# Side-chain requirements for a minibinder against a bacterial DUF3795 protein

The target is a DUF3795 domain-containing protein from bacteria: MRCKRHPEQEAMALCEKFQVGYCHLCCEDPELPEGCQCSSPNVHCQFRTRCIVWEMSKKRRRRLLEAQG

The starting design is an 83-residue minibinder: SSEVLRRALERIASLFPGEPELIRKLRSLVREFRRERRRRRFRRAARRVFRMFGRREPSISPFLADVLADWFANVVIEVVESQ

Predicted complex (target, then binder):
């Protein structure tokens, strides 16, 4: 599957629920707007415990909270 | 299932091309976890391994290495503890 933002790149992380791919460029920068992150963090997802996109979202959120405090 | 773990290892292999040692170390860590069932020890070991090999891959930052380690550990713990 190809990255949504960078179609020339292979996806390294996949949102299986919405079939959206994110390449290493989208995942590398935790500050990148609209980068690798879960689009429905408050809704049940059957893939969550084995989802790189979700794990990325948790770490991005943690980093943002640390910057505010 | 073993299919979930196999797919996780294949994903890692694609992200670290030419690093068969990484895959061997991860399999060894999984084997140790199956025996010992020590979650914290396993998570720390996984982070150490991914940080070590992430330094060799320009596309893998320390941030991304930690994400991959935590993700892999979550997958393994879920698979092993459900068997």
């Amino acid at each position: 599957m190809r990255c949504k933002r960078h179609p020339e790149q292979e996806a390294m992380a996949l949102c299986e629920k919405f079939q959206v791919g994110y390449c290493h460029l989208c995942c590398e920068d935790p500050e990148l707007p609209e980068g690798c992150q879960c689009s429905s963090p408050n809704v049940h997802c059957q893939f969550r415990t084995r989802c790189i996109v979700w794990e990325m979202s948790k770490k991005r959120r943690r980093r943002l909270l640390e910057a505010q405090g | 299932s073993s299919e979930v773990l196999r797919r996780a290892l294949e994903r890692i292999a694609s992200l670290f091309p030419g690093e068969p040692e990484l895959i061997r170390k991860l399999r060894s860590l999984v084997r140790e976890f199956r025996r010992e069932r020590r979650r914290r020890r396993f998570r720390r070991a996984a982070r150490r391994v991914f940080r070590m090999f992430g330094r060799r891959e320009p596309s893998i930052s320390p941030f991304l290495a930690d994400v991959l380690a935590d993700w892999f550990a979550n997958v393994v713990i879920e698979v092993v503890e459900s068997q």

The site combines the target's strand residue Met12, a loop spanning Thr49 to Cys51, and helical surfaces around His24 and from Ile52 to Arg63. The binder meets it mainly through helix 4, with help from helix 1 and a loop. All structures and binding outcomes here are computational predictions, with no experimental measurement behind them.

Each round makes one or more swaps in the current lead, the best design so far. Residues belong to the binder unless assigned to the target.

## Round 1: p.Leu15Lys and p.Phe63Glu

Combining p.Leu15Lys in helix 1 with p.Phe63Glu in helix 4 is computed to be strongly unfavorable. Leu15 originally rests on target Met12, and Phe63 on target Pro30, Met56 and Lys59. The variant cannot be placed reliably on the target. Charges probably suit these nonpolar contacts poorly, although the swaps cannot be judged separately.

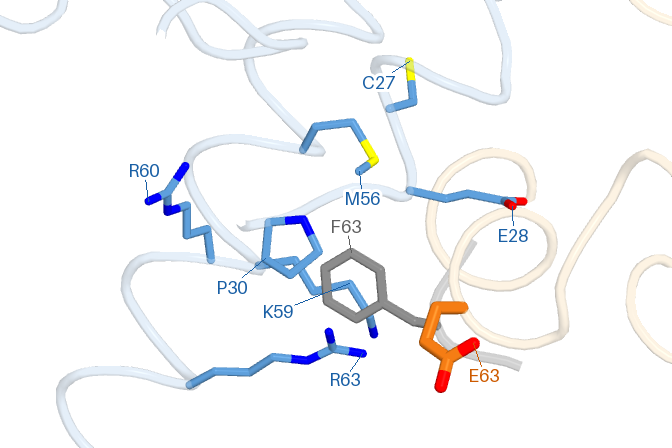
The p.Phe63Glu swap near target Pro30, Met56 and Lys59, with the old side chain gray, the new one orange and target residues blue. The close-ups each come from a single predicted structure, whose polar contacts are dashed; the text counts only contacts that most of the models share.

## Round 2: p.Trp71Met

With p.Trp71Met in helix 4, the design ranks far lower. Trp71 hydrogen-bonds to the backbone of target Arg50 and lies against target Arg50, Cys51, Ile52 and Glu55. Methionine offers neither the broad ring nor its NH donor, which may explain why no dependable complex emerges.

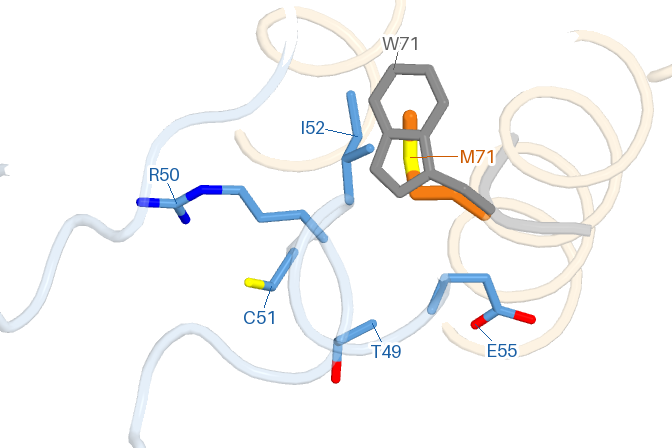
The p.Trp71Met swap beside target Arg50, Cys51, Ile52 and Glu55.

## Round 3: p.Arg47Ala

The helix 3 swap p.Arg47Ala leaves the ranking essentially unchanged and is not kept. Alanine removes a positive charge near target Lys59 and makes no lasting contact, while Asp70 loses its packing against target Glu55. Any repulsion relieved appears to matter little.

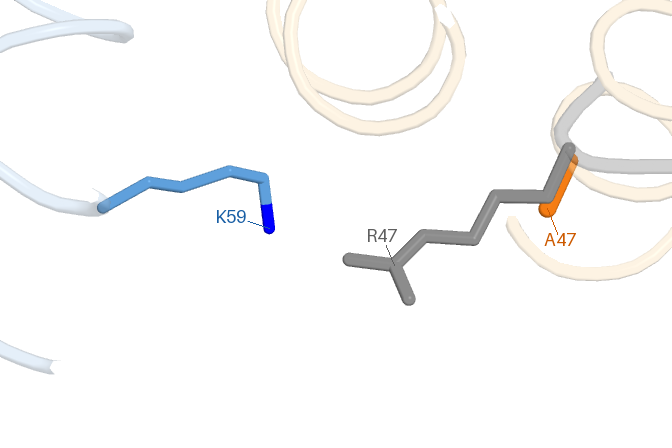
The p.Arg47Ala swap and target Lys59.

## Round 4: p.Trp71Tyr

The calculation disfavors p.Trp71Tyr. Tyrosine still lies against target Arg50, Cys51 and Ile52, but lacks the backbone hydrogen bond and the contact with target Glu55. An aromatic ring thus seems to do only part of the job, with the size and donor geometry of the indole supplying the rest.

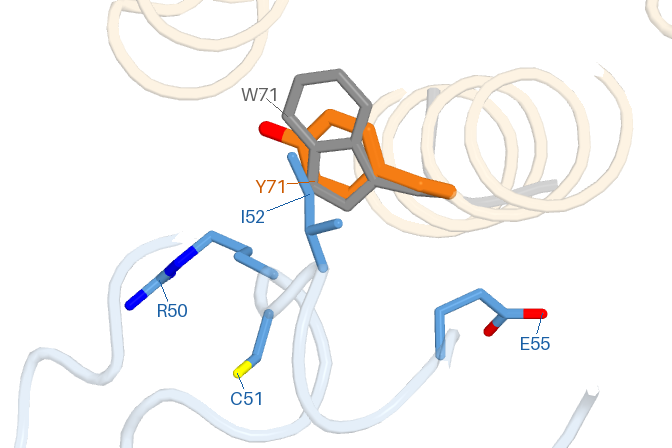
The p.Trp71Tyr swap among target Arg50, Cys51, Ile52 and Glu55.

## Round 5: p.Val4Glu and p.Leu64Ala

Together, p.Val4Glu in helix 1 and p.Leu64Ala in helix 4 rank lower. In the current lead, Val4 touches target Arg50 and Leu64 covers target Met12; the variant's binding geometry is uncertain. Lost nonpolar packing at either position could be responsible.

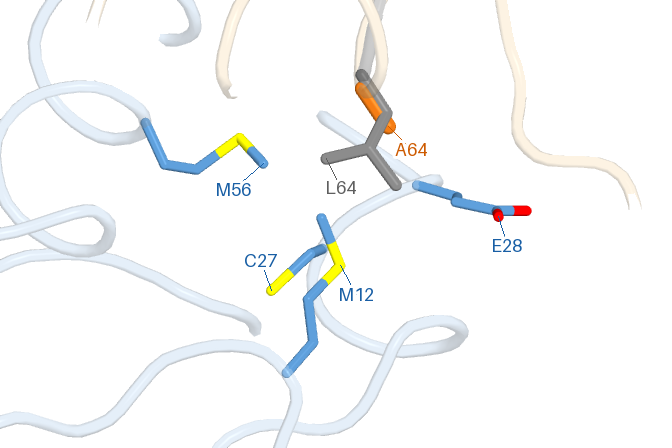
The p.Leu64Ala swap near target Met12, Cys27 and Met56.

## Round 6: p.Asp70Gln and p.Glu78Leu

The helix 4 pair p.Asp70Gln and p.Glu78Leu is computed to be unfavorable. Gln70 only grazes target Glu55 and Lys59, and the salt bridge to that lysine passes from Asp70 to Asp66. Leu78 rests against target Thr49, where glutamate makes a hydrogen bond. Both swaps give up a polar interaction, so the cost cannot be assigned to either.

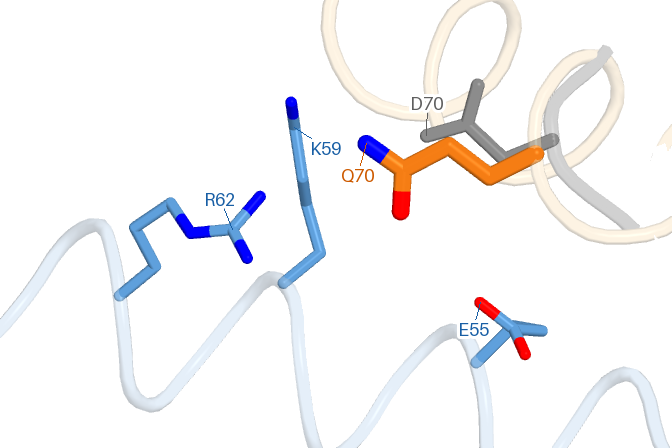
The p.Asp70Gln swap facing target Glu55, Lys59 and Arg62.

## Round 7: p.Arg11Gln

A design carrying p.Arg11Gln in helix 1 ranks about level with the current lead, which stays in place. Arg11 brushes target Met12, Ala13, Leu14 and Ile52, whereas glutamine hydrogen-bonds to the backbone of target Met12. The new bond may merely replace one to water.

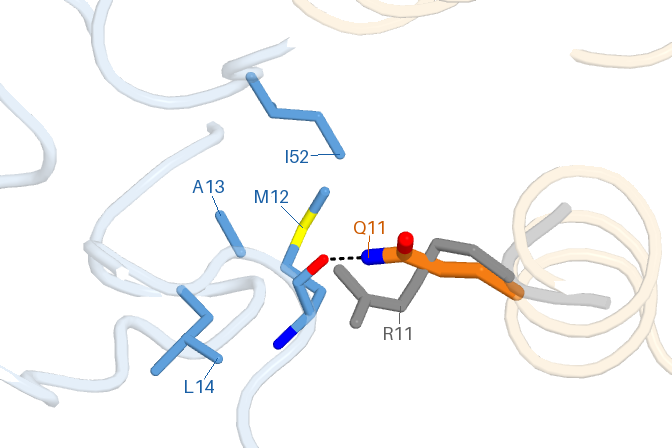
The p.Arg11Gln swap alongside target Met12, Ala13, Leu14 and Ile52.

## Round 8: p.Arg11Ala and p.Asp70Leu

Pairing p.Arg11Ala with p.Asp70Leu is disfavored by the calculation. Alanine is probably too short for the light contacts of Arg11, and leucine cannot reproduce the salt bridge from Asp70 to target Lys59. Without a trustworthy model of the complex, the cause remains open.

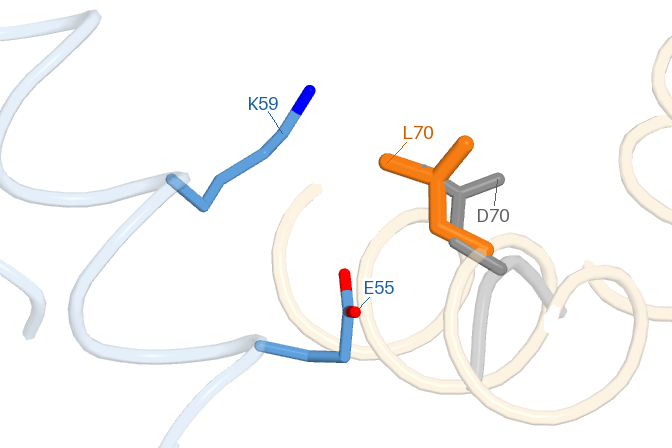
The p.Asp70Leu swap next to target Glu55 and Lys59.

## Round 9: p.Val67His, p.Val75Gln and p.Glu78Thr

Introducing p.Val67His, p.Val75Gln and p.Glu78Thr along helix 4 gives a design that ranks much lower. Beforehand, Val67 sits against target Glu55, Met56 and Lys59, Val75 meets target Arg50, and Glu78 bonds to target Thr49. Afterwards, no bound arrangement is predicted with confidence. Larger polar groups may fit the valine sites badly, though no swap is isolated.

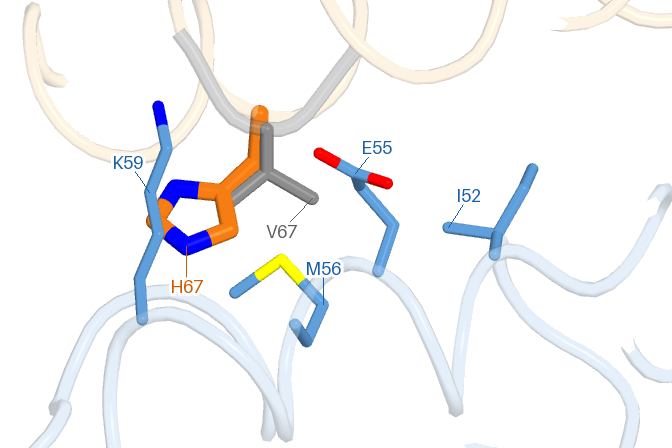
The p.Val67His swap amid target Ile52, Glu55, Met56 and Lys59.

## Round 10: p.Glu78Asn

On its own, p.Glu78Asn ranks higher, and this design becomes the current lead. The shorter, neutral asparagine gives up the hydrogen bond to target Thr49 and scarcely reaches that residue. The bond is evidently dispensable, but the contacts do not explain the gain.

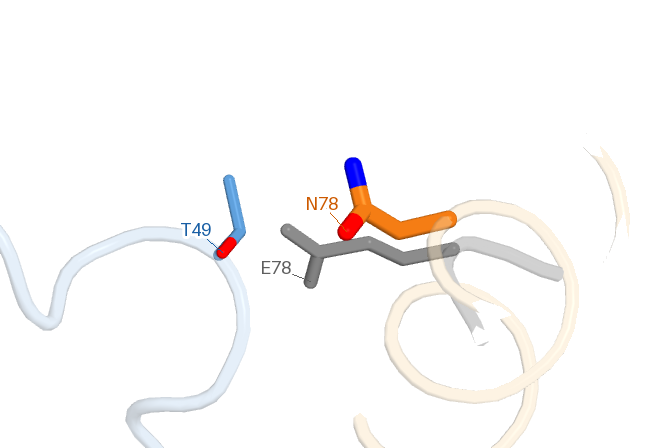
The p.Glu78Asn swap and target Thr49.

## Round 11: p.Ser59Thr and p.Leu64Ile

The calculation favors p.Ser59Thr in the loop together with p.Leu64Ile, and both are carried forward. Thr59 keeps the contact with target His24. Ile64 retains target Met12 and also reaches target His24 and Cys27, while Ser61 gains a hydrogen bond to target Glu28. The β-branched side chains may seat this region more snugly, although their separate contributions are unknown.

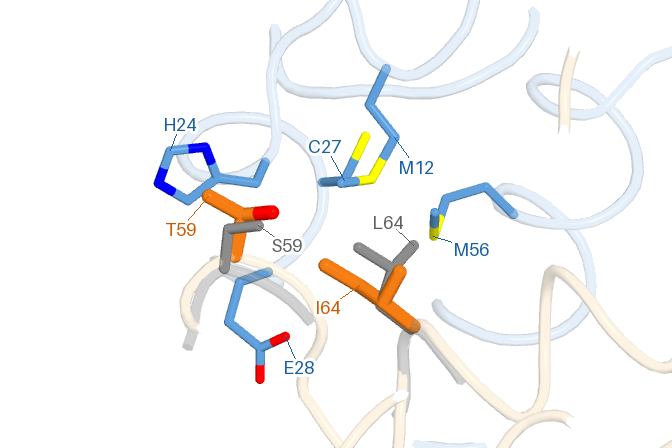
The p.Leu64Ile and p.Ser59Thr swaps near target Met12, His24, Cys27 and Glu28.

## Round 12: p.Arg7Glu, p.Leu15Ile and p.Phe63Tyr

The combination of p.Arg7Glu, p.Leu15Ile and p.Phe63Tyr is computed to be favorable and enters the current lead. In helix 1, Arg7 pairs with target Glu16 but lies near the positive target Arg50; Glu7 instead forms a salt bridge with that arginine. Ile15 stays on target Met12. At position 63, the ring keeps target Lys59 and Arg63 while trading target Met56 and Arg60 for target Glu28. Turning repulsion into attraction is a plausible source of the gain, but the other swaps may contribute.

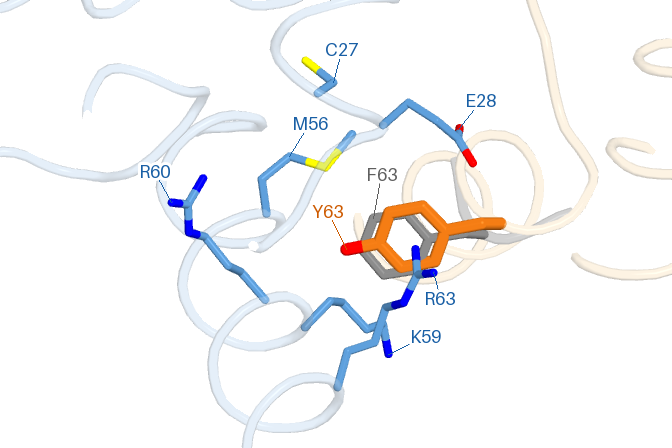
The p.Phe63Tyr swap among target Glu28, Met56, Lys59, Arg60 and Arg63.

## Round 13: p.Thr59Met and p.Trp71Asp

With p.Thr59Met and p.Trp71Asp, the design is heavily disfavored by the calculation. It has no well-defined position on the target. Altering the contact between Thr59 and target His24 may matter, but rounds 2 and 4 point to the loss of Trp71, whose packing and backbone bond a small carboxylate is unlikely to replace.

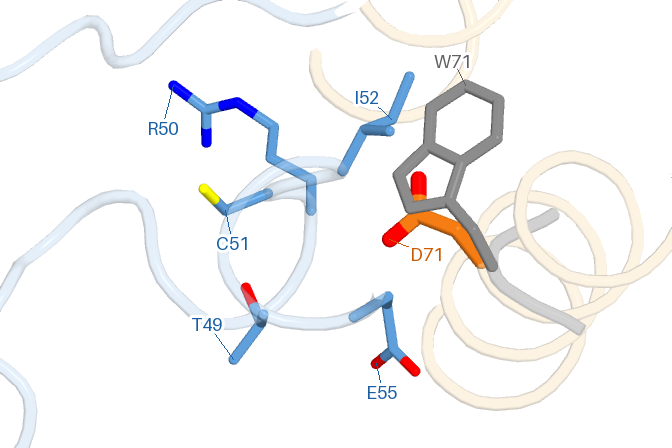
The p.Trp71Asp swap beside target Arg50, Cys51, Ile52 and Glu55.

## Round 14: p.Glu10Ala

The helix 1 swap p.Glu10Ala is computed to be roughly neutral and is not retained. Neither side chain engages the target consistently, as expected for a position outside the interface.

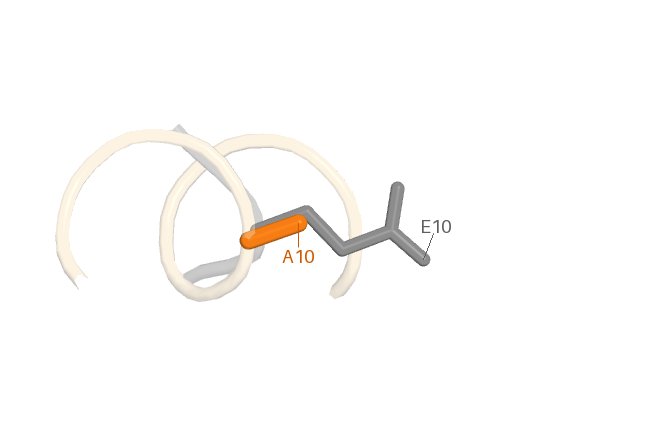
The p.Glu10Ala swap, with no target residue near enough to draw.

## Round 15: p.Ile64Gln

The p.Ile64Gln variant ranks far lower. In the current lead, Ile64 lies against target Met12 and His24. Glutamine touches target Met12 and Cys27 and hydrogen-bonds to the backbone of target His24 and Cys27. Nearby, Tyr63 gains target Met56 and Leu68 gains target Met12, but Ser61 and Tyr63 both lose target Glu28. The new bonds perhaps fail to repay the cost of burying an amide and disturbing its neighbors.

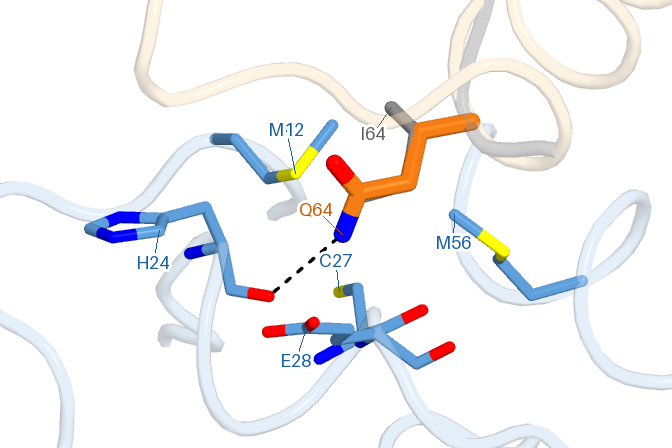
The p.Ile64Gln swap facing target Met12, His24, Cys27 and Glu28.

## Round 16: p.Tyr63Ala and p.Leu68Tyr

Making p.Tyr63Ala and p.Leu68Tyr in helix 4 is computed to be highly unfavorable. Ala63 loses target Glu28 and only skims target Lys59 and Arg63. Tyr68 keeps the contact with target Ile52 and adds a hydrogen bond to the backbone of target Met12. The Glu7 salt bridge disappears, as does packing of Ile64 on target His24 and of Asp70 on target Lys59. Removing one ring and inserting another may shift the whole binder.

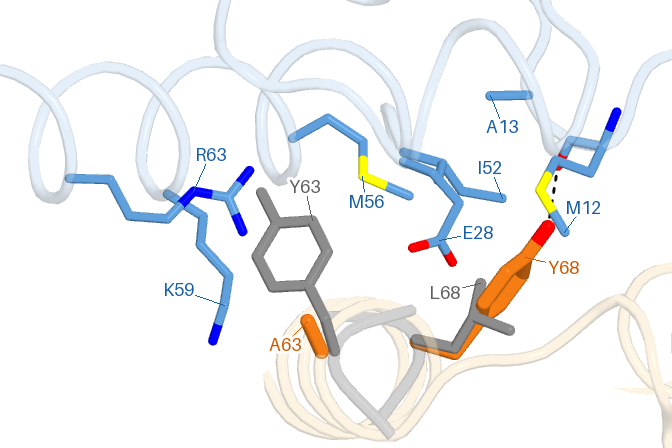
The p.Tyr63Ala and p.Leu68Tyr swaps with target Met12, Glu28, Ile52, Lys59 and Arg63.

## Round 17: p.Ile64Ala

The calculation strongly disfavors p.Ile64Ala. Alanine leaves target His24 and hardly reaches target Met12 and Cys27. Thr59 also parts from target His24, Arg11 leaves target Ile52, and the Ser61 hydrogen bond moves to the backbone of target Glu28. Read with round 15, this suggests that position 64 needs both bulk and nonpolar character.

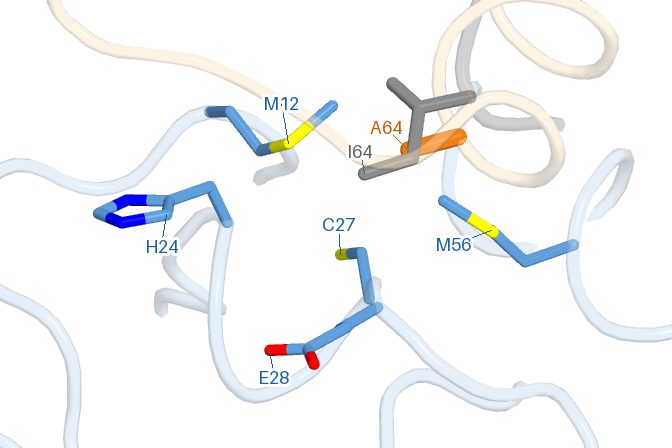
The p.Ile64Ala swap near target Met12, His24, Cys27 and Glu28.

## Round 18: p.Ile60Phe, p.Tyr63Asn and p.Leu68Val

A design combining p.Ile60Phe, p.Tyr63Asn and p.Leu68Val ranks much lower. Loop residue 60 moves from target Met12 to target His24, Asn63 retains only a faint contact with target Arg63, and Val68 loses target Ile52 while grazing target Met12. As in round 16, the ring at 63 and the leucine at 68 go together, so their roles cannot be separated.

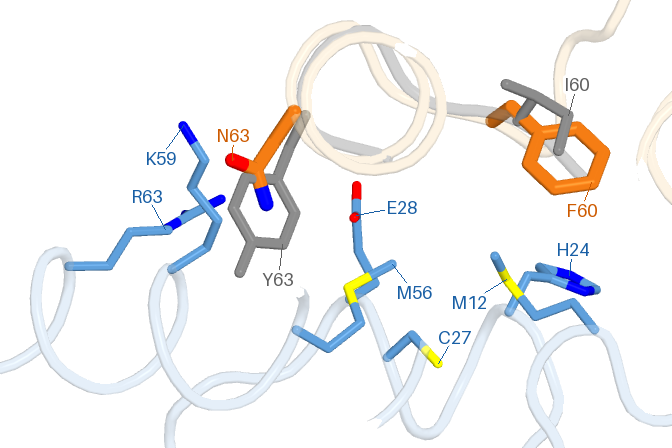
The p.Tyr63Asn and p.Ile60Phe swaps with target Met12, His24, Glu28, Lys59 and Arg63.

## Round 19: p.Ile60Leu and p.Asp70Phe

The pair p.Ile60Leu and p.Asp70Phe makes no appreciable difference to the ranking and is not adopted. Leu60 has a looser hold on target Met12, which Leu68 now touches. Phe70 rests on target Glu55, giving up the salt bridge to target Lys59, and Arg47 is no longer near that lysine. Ring packing and relief of repulsion from target Glu55 may offset the lost bridge, though removing the charge does not rescue the combinations in rounds 6 and 8.

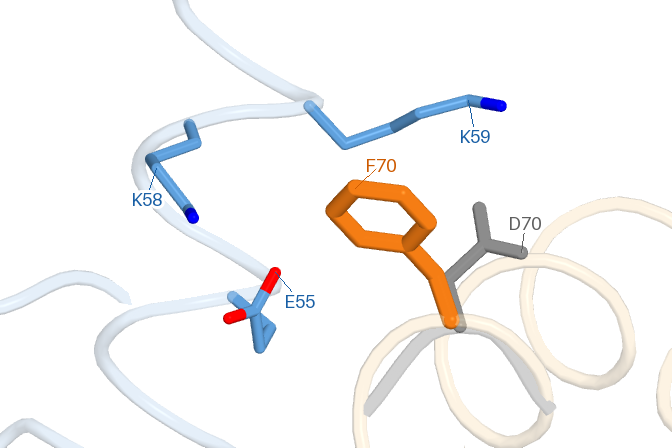
The p.Asp70Phe swap beside target Glu55, Lys58 and Lys59.

## The final design and what the target asks of a binder

The best design overall comes from round 12 and ranks far higher than the start, with a confidently predicted interface. It carries p.Arg7Glu, p.Leu15Ile, p.Ser59Thr, p.Phe63Tyr, p.Leu64Ile and p.Glu78Asn.

Its sequence is: SSEVLREALERIASIFPGEPELIRKLRSLVREFRRERRRRRFRRAARRVFRMFGRREPTISPYIADVLADWFANVVINVVESQ

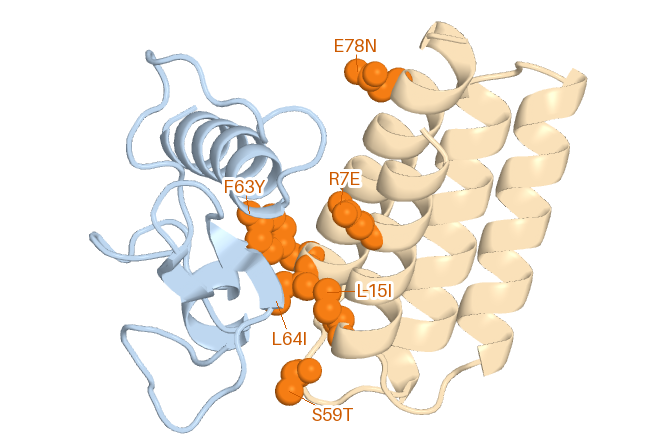
The whole final complex, with the target pale blue, the binder pale orange and side chains that differ from the start as orange spheres.

The predictions most clearly favor two anchors on helix 4. Position 71 calls for tryptophan, which spreads over target Arg50 to Ile52 and bonds to the backbone there. Position 64 calls for a bulky aliphatic residue such as isoleucine against target Met12 and His24.

Evidence from combined swaps is less direct. It favors an aromatic ring at 63 beside target Lys59 and Arg63, valines at 67 and 75, leucine at 68, threonine at 59, an aliphatic residue at 15, and glutamate at 7 opposite target Arg50. Among the remaining positions, asparagine alone outranks glutamate at 78, while 10, 11 and 47 each tolerate the single swap tried. The salt bridge at 70 appears replaceable in at least one context.

The predictions argue against replacing Trp71, shrinking position 64 or making it polar, and putting charged or polar groups into the other nonpolar contacts. They also caution against valuing a hydrogen bond for its own sake: on this target, added bonds do not make up for disturbed packing.